The starting design was a 66-residue helical minibinder that sat with its first and third helices against a surface made mostly of loops. Its target was the copper chaperone NosL from Cytophagales.

Target sequence: MKYPINLSIFILIFLFSCTPKPQPINYGEDGCHYCKMTIVDSRYAAEAVTSKSKVYKFDAVECLLNFINENGDTEFSLKLISPFDSEGLTSAESCVYLRTPELPSPMGEYLNGLSDHEFAEELQEKHGGEIYTWNELLKKFGSLPEMNIN

Starting design: DKKLRRQRFELFGLMKKAFDAILKGESEESIKKKEKEVEEFIKNSSLPKSYKEMYEYKKEKYKKAQ

Computed backbone of the complex, before any changes:
């Protein structure tokens, strides 16, 4: 029994489908590519991976947002958050973002990325504030309302 | 706003100097001098008040990390 040439072509097409890989963040050692400070708090860290597999690490969601907005010509394959509520890197697009002065963030915009959407609503009920999607943050971050703090 | 962005990056540079000094375990006098430079910059800047709270928050985290 002979396999047709068309089957071999299908296999080759699947082998060319590569996804750039993220890297773990070495807390206490790795520096933020935006603000240059050492990344020390896993509840706020972030990472971006370009289509050419270049990895950029950040100490806060704010730094990732600023980096993307200032590098609009760069194509990013992965945008990742180490969420407030879980360990490890997860998709920034799958998280929601609670902005509240009661939960300070490392870069002063009070952004807290959360992988569990119901937990984000519980935190919002407890602390107040507003919940954003990733896409809302991409559009609004430079023009978010000034946060009242005491 | 170019002025706001410039002030933010000037602040980040001063904060990095202070935080690196904390992580390296420099003398208390050296660390306090760098911390005072950060505090003076914030006080004299046009940056929102949240930046002082951000600085105090990160300072606490760096002291726990050493």

From helix 1, the binder's F12, M15 and F19 gathered around the target's M37, while its R5 formed a salt bridge with the target's E70. From helix 3, the binder's M54, Y57 and K58 lay along the target loop running from P104 to G108, and its K61, Y62 and A65 met the target's T38 to R43 stretch. Every structure described here, like every gain, loss or tie, was computed rather than measured. Each trial made one substitution in the parent, the best design up to that point.

## Trial 1: K49->E

K49->E ranked lower than the starting design. The lysine, in helix 3, had packed against the target's I149. The glutamate variant could not be placed on the target with confidence, so there were no new contacts to compare, and neither the shorter side chain nor the reversed charge could be singled out as the cause.

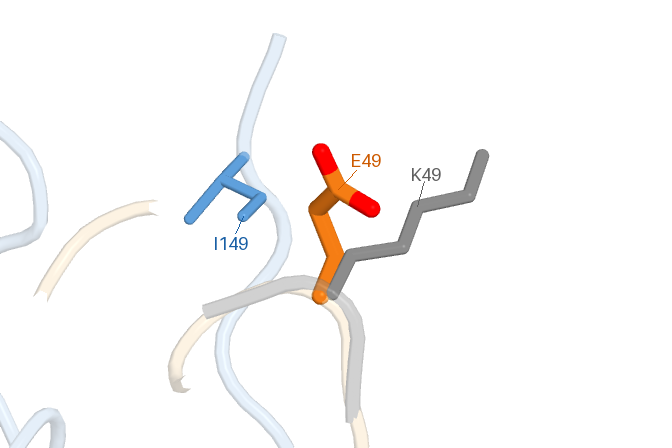
K49->E beside the target's I149, with the variant laid onto the parent's pose; the old side chain is gray, the new one orange and the target's residues blue. Dashes in these pictures mark polar contacts in a single prediction; the text goes by what most predictions agree on, which may be fewer bonds.

## Trial 2: D20->N

D20->N underperformed in silico. This helix 1 aspartate only grazed the target's T38, and asparagine kept its size while removing its charge. Even so, the variant's position on the target was uncertain, a result that so slight a contact did not explain.

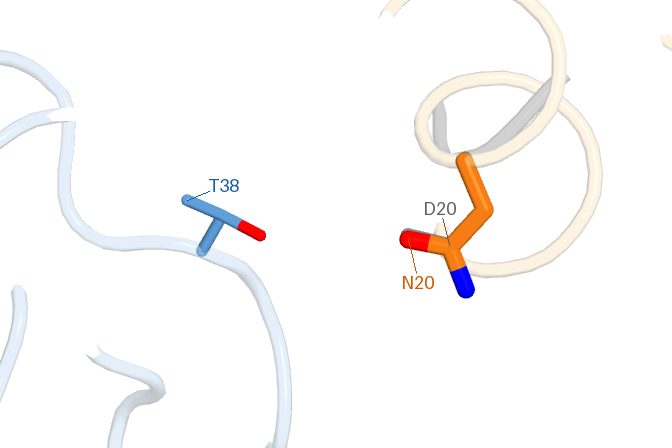
D20->N near the target's T38.

## Trial 3: K49->Q

With K49->Q, the design ranked below the parent. Glutamine offered a neutral, shorter side chain where lysine had rested on the target's I149, and no reliable complex emerged. Since an amide and an acid had both fallen behind, added negative charge alone was an unlikely explanation.

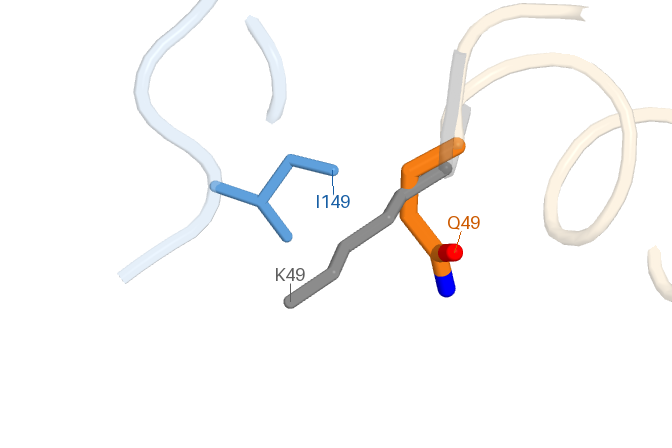
K49->Q next to the target's I149.

## Trial 4: D20->T

The substitution D20->T ranked lower, and the variant lacked a dependable placement. Threonine branches close to the backbone and is less comfortable in a helix than many residues, but asparagine had also lost ground without that feature. Both removed a negative charge, which may have mattered more than the glancing contact with the target's T38.

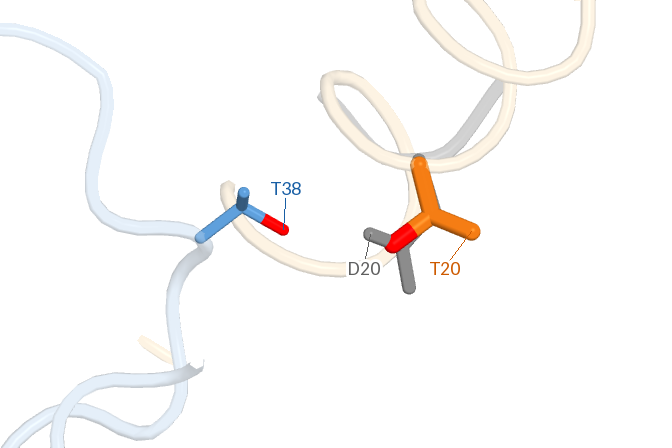
D20->T alongside the target's T38.

## Trial 5: L23->I

L23->I underperformed the parent in silico. Leucine had packed on the target's T38 from the far end of helix 1. Isoleucine is similarly hydrophobic but branches one carbon earlier, which may have suited the helix or the contact less well. The modelled complex was too uncertain to tell.

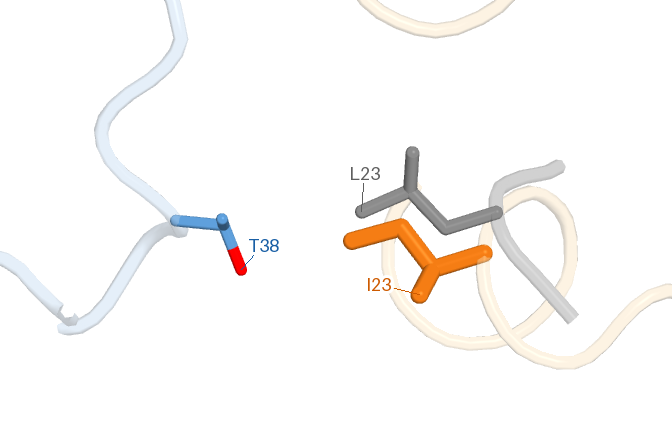
L23->I at the target's T38.

## Trial 6: Y57->P

Y57->P ranked lower and left the binding arrangement unresolved. The tyrosine had hydrogen bonded to the target's D41 and R43 while packing along its P104, S105 and P106. Proline could supply neither the hydroxyl nor the broad ring face, and its missing backbone amide hydrogen probably disturbed helix 3 as well.

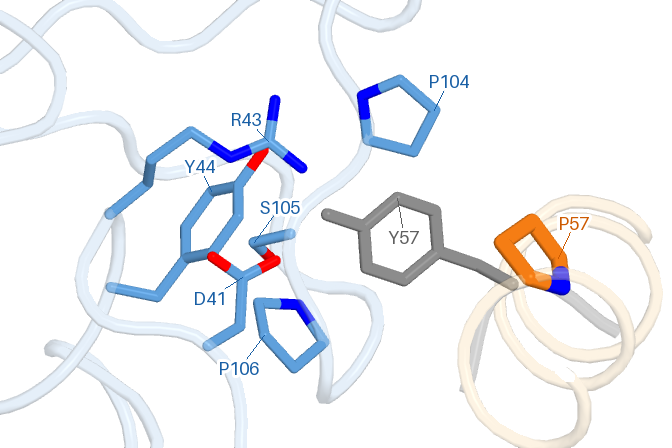
Y57->P among the target's D41, R43, Y44, P104, S105 and P106.

## Trial 7: K58->E

The K58->E variant fell below the parent in the ranking. Lysine had done two jobs, laying its hydrocarbon stem against the target's M37, P106 and M107 and pairing its charged tip with the target's D59. No trustworthy pose came out for glutamate, but it would presumably have shortened that stem and turned the attraction into repulsion. The starting design remained the parent.

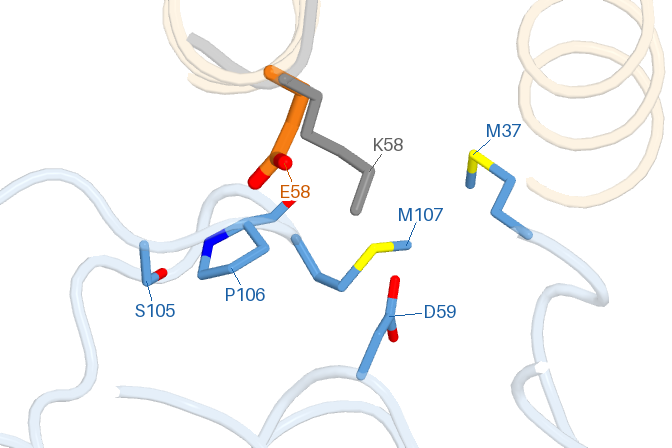
K58->E, laid onto the parent's pose, with the target's M37, D59, S105, P106 and M107.

## Trial 8: K61->Q

K61->Q ranked far higher and became the new parent. Lysine had formed a salt bridge with the target's D41, but in doing so it held a positive charge close to the target's R43. Glutamine kept a hydrogen bond to D41 without that charge, and relief of the repulsion was the likely benefit. A salt bridge has to be judged together with its neighbours.

Other contacts shifted too. The binder's Y57 lost its hydrogen bond to the target's D41 and gained one to the target's Y44, and the binder's S50 lost its bond to the backbone of the target's G108.

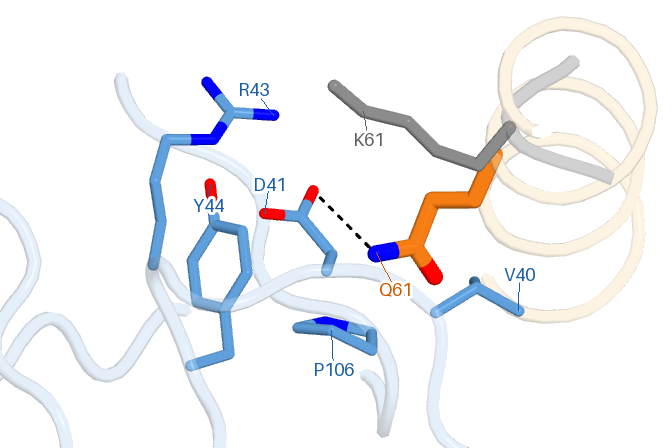
K61->Q with the target's V40, D41, R43, Y44 and P106.

## Trial 9: F12->Y

F12->Y outperformed the parent in silico and was carried forward alongside Q61. Tyrosine packed on the same target residues as phenylalanine had: C35, M37 and M107. Aromatic rings sit well against such polarizable, sulfur-containing side chains, and that arrangement was preserved. The added hydroxyl had no evident partner, so the contacts did not account for the gain.

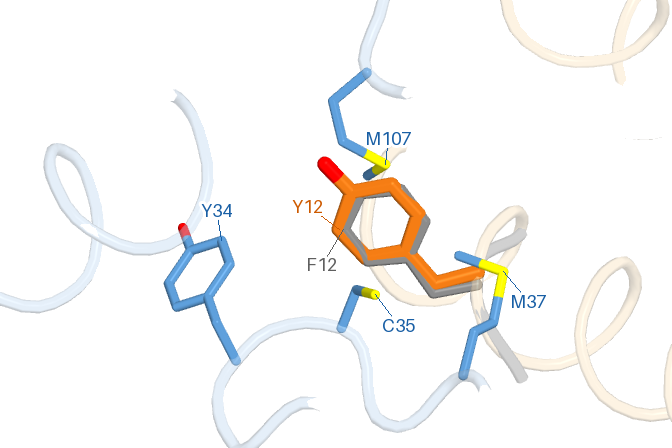
F12->Y against the target's Y34, C35, M37 and M107.

## Trial 10: S50->V

S50->V ranked lower and was dropped. In this parent, the helix 3 serine only brushed the target's G108 and I149, whereas valine packed on the target's Y110 and I149. The binder's E53 also gained packing on the target's P104, but its R8 lost a hydrogen bond to the target's Y34. The branched side chain may have strained the helix or nudged the binder enough to outweigh the extra packing.

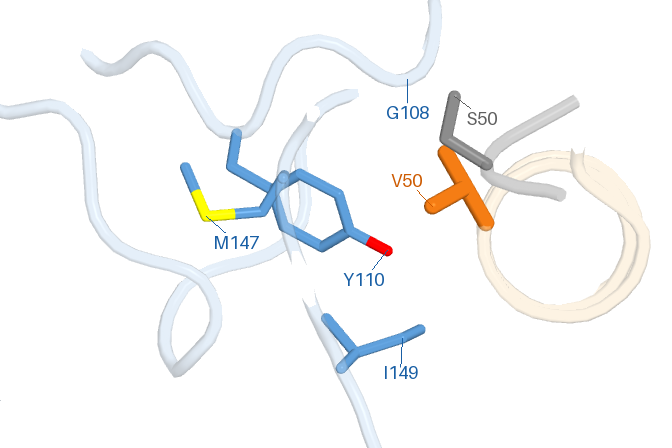
S50->V near the target's G108, Y110, M147 and I149.

## Trial 11: F19->H

F19->H underperformed by a wide margin in silico. Phenylalanine had packed on the target's M37, which the smaller, more polar histidine ring scarcely reached. New packing between the binder's Q61 and the target's V40 did not compensate. The size of the drop suggested that this methionine needed a substantial nonpolar cover.

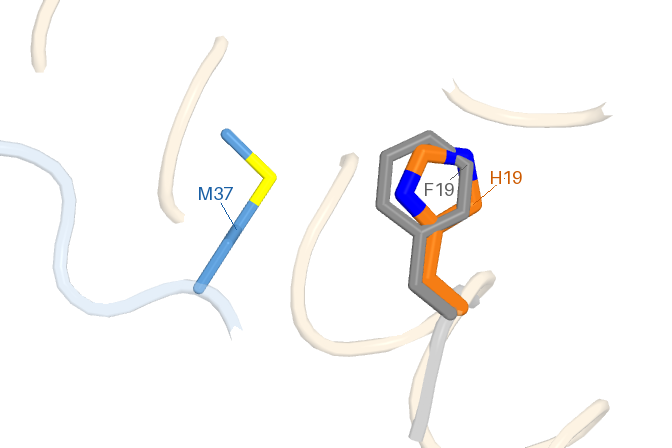
F19->H beside the target's M37.

## Trial 12: Y12->R

Y12->R ranked far below the parent, and the variant could not be positioned reliably. It replaced the ring that had lain against the target's C35, M37 and M107 with a flexible, charged side chain. Burying arginine on this largely nonpolar patch would probably have cost it surrounding water while giving little in return.

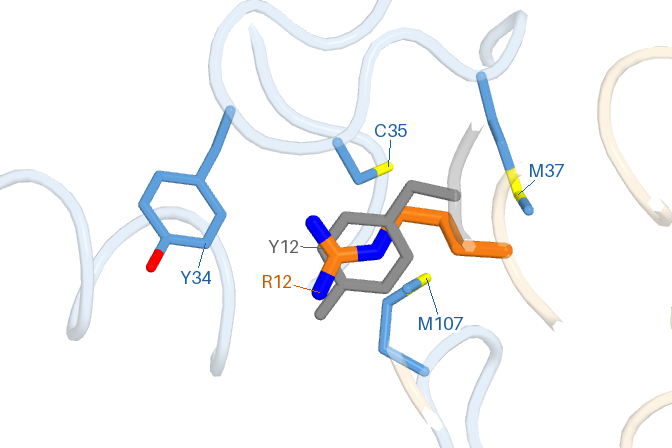
Y12->R with the target's Y34, C35, M37 and M107.

## Trial 13: A65->F

A65->F ranked higher and joined Y12 and Q61 in the parent. From the end of helix 3, alanine had reached only the target's V40. Phenylalanine kept that contact and extended onto the target's Y27 and G28. A glycine leaves room for a ring to lie close to the backbone, and covering this additional surface plausibly produced the gain.

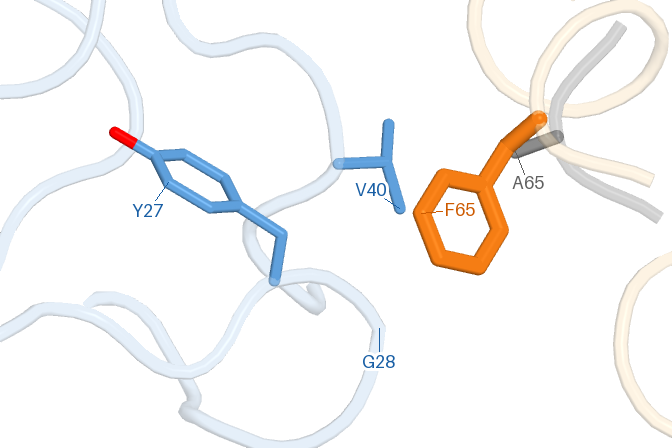
A65->F against the target's Y27, G28 and V40.

## Trial 14: K49->E

K49->E, tried on this later parent, ranked about level with it and was not kept. Lysine now made only a marginal contact with the target's I149, and glutamate made no persistent contact with the target. The same substitution had underperformed in trial 1, so its effect depended on the background. Perhaps an interface better anchored elsewhere no longer relied on this edge position.

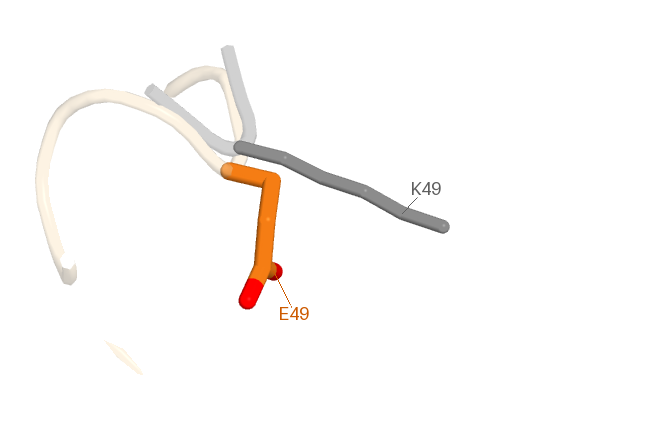
K49->E, with no target residue close enough to be drawn.

## Trial 15: Y51->F

Y51->F left the ranking essentially unchanged, and the parent kept its tyrosine. Neither ring made a lasting contact with the target from this helix 3 position. Removing a hydroxyl that played no part in the interface apparently mattered little.

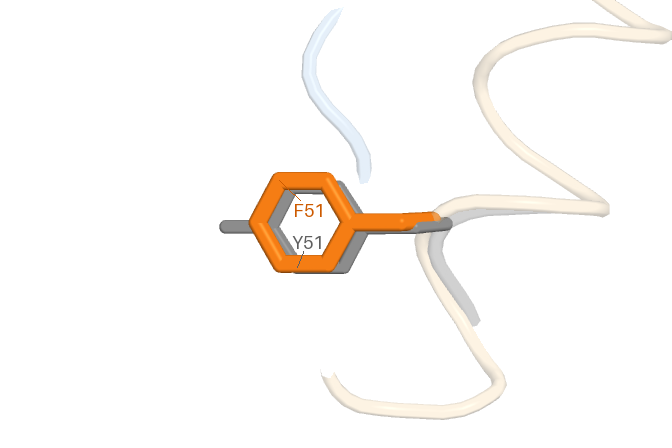
Y51->F, shown without target residues because none lies near enough.

## Trial 16: Y12->L

With Y12->L, the design ranked far lower. Leucine still packed on the target's M37 and M107 but no longer on its C35, and the binder's R5 lost its salt bridge to the target's E70. Hydrophobicity alone was evidently not enough. Taken with the phenylalanine, tyrosine and arginine results, this suggested that the site needed a flat aromatic ring broad enough to span all three sulfur-containing residues.

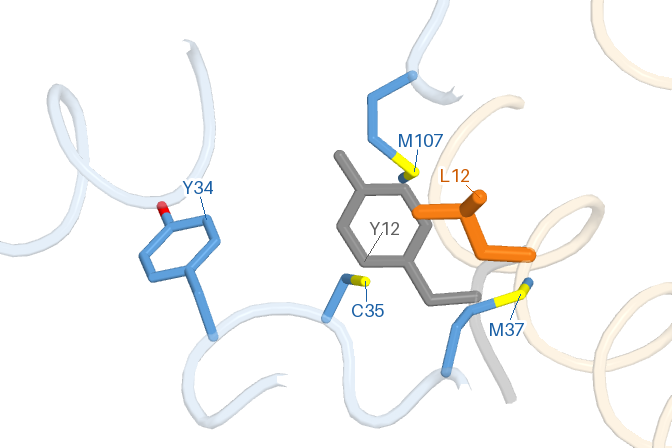
Y12->L among the target's Y34, C35, M37 and M107.

## Trial 17: F9->K

F9->K performed about as well as the parent in silico and was not adopted. Phenylalanine had packed on the target's Y34 from helix 1, whereas lysine held no stable contact with the target. Unlike the rings at binder positions 12 and 19, this one seemed to contribute little despite touching the target.

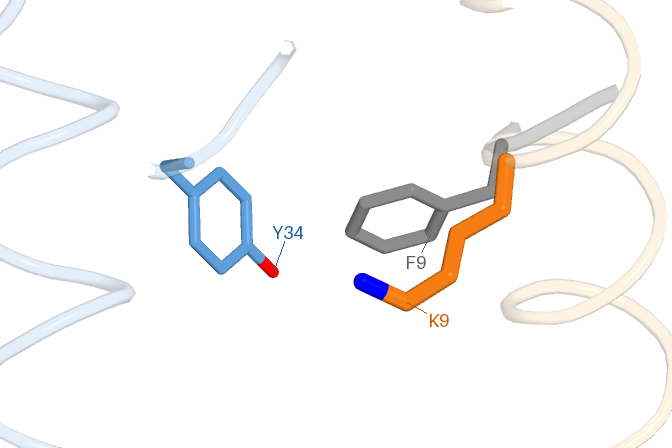
F9->K near the target's Y34.

## The final design

The best design overall was the one from trial 13, carrying F12->Y + K61->Q + A65->F. It ranked far higher than the starting design, and its interface was predicted with confidence.

Final design: DKKLRRQRFELYGLMKKAFDAILKGESEESIKKKEKEVEEFIKNSSLPKSYKEMYEYKKEQYKKFQ

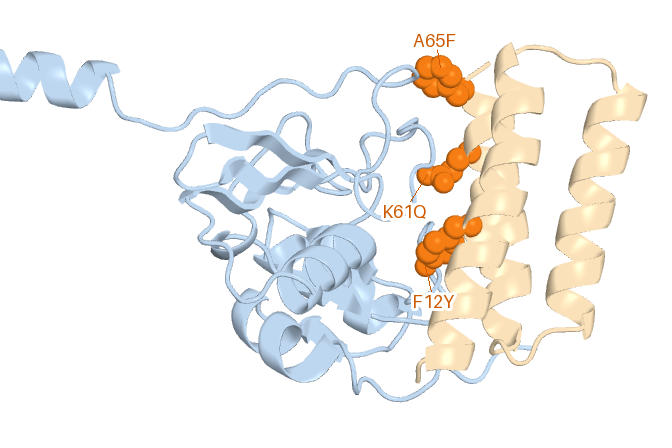
The whole final complex, with the target pale blue, the binder pale orange and the side chains that differ from the start as orange spheres.

## What the predictions favored

On helix 1, the predictions favored aromatic cover for the target's C35, M37 and M107. Binder position 12 did best with tyrosine, ahead of phenylalanine, and position 19 did far better with phenylalanine than with histidine.

On helix 3, they favored keeping Y57 against the target's P104 to P106 and Y44, and keeping K58 for its packing and its salt bridge to the target's D59, although each was tested with only one drastic substitution. Position 61 preferred neutral glutamine, which could hydrogen bond to the target's D41 without repelling its R43. Position 65 benefited from a ring reaching the target's Y27, G28 and V40. The binder's M15, M54 and Y62 also packed in the interface but were never varied.

The clearest things to avoid were arginine or leucine at binder position 12, histidine at 19 and lysine at 61, followed by proline at 57, glutamate at 58 and valine at 50. Keeping D20 and L23 was also favored, though they were tested only in the starting design and the reasons stayed unclear. Positions 9, 49 and 51 each tolerated a substitution once the three retained changes were in place, making them the likeliest places to adjust the sequence at little cost to predicted binding.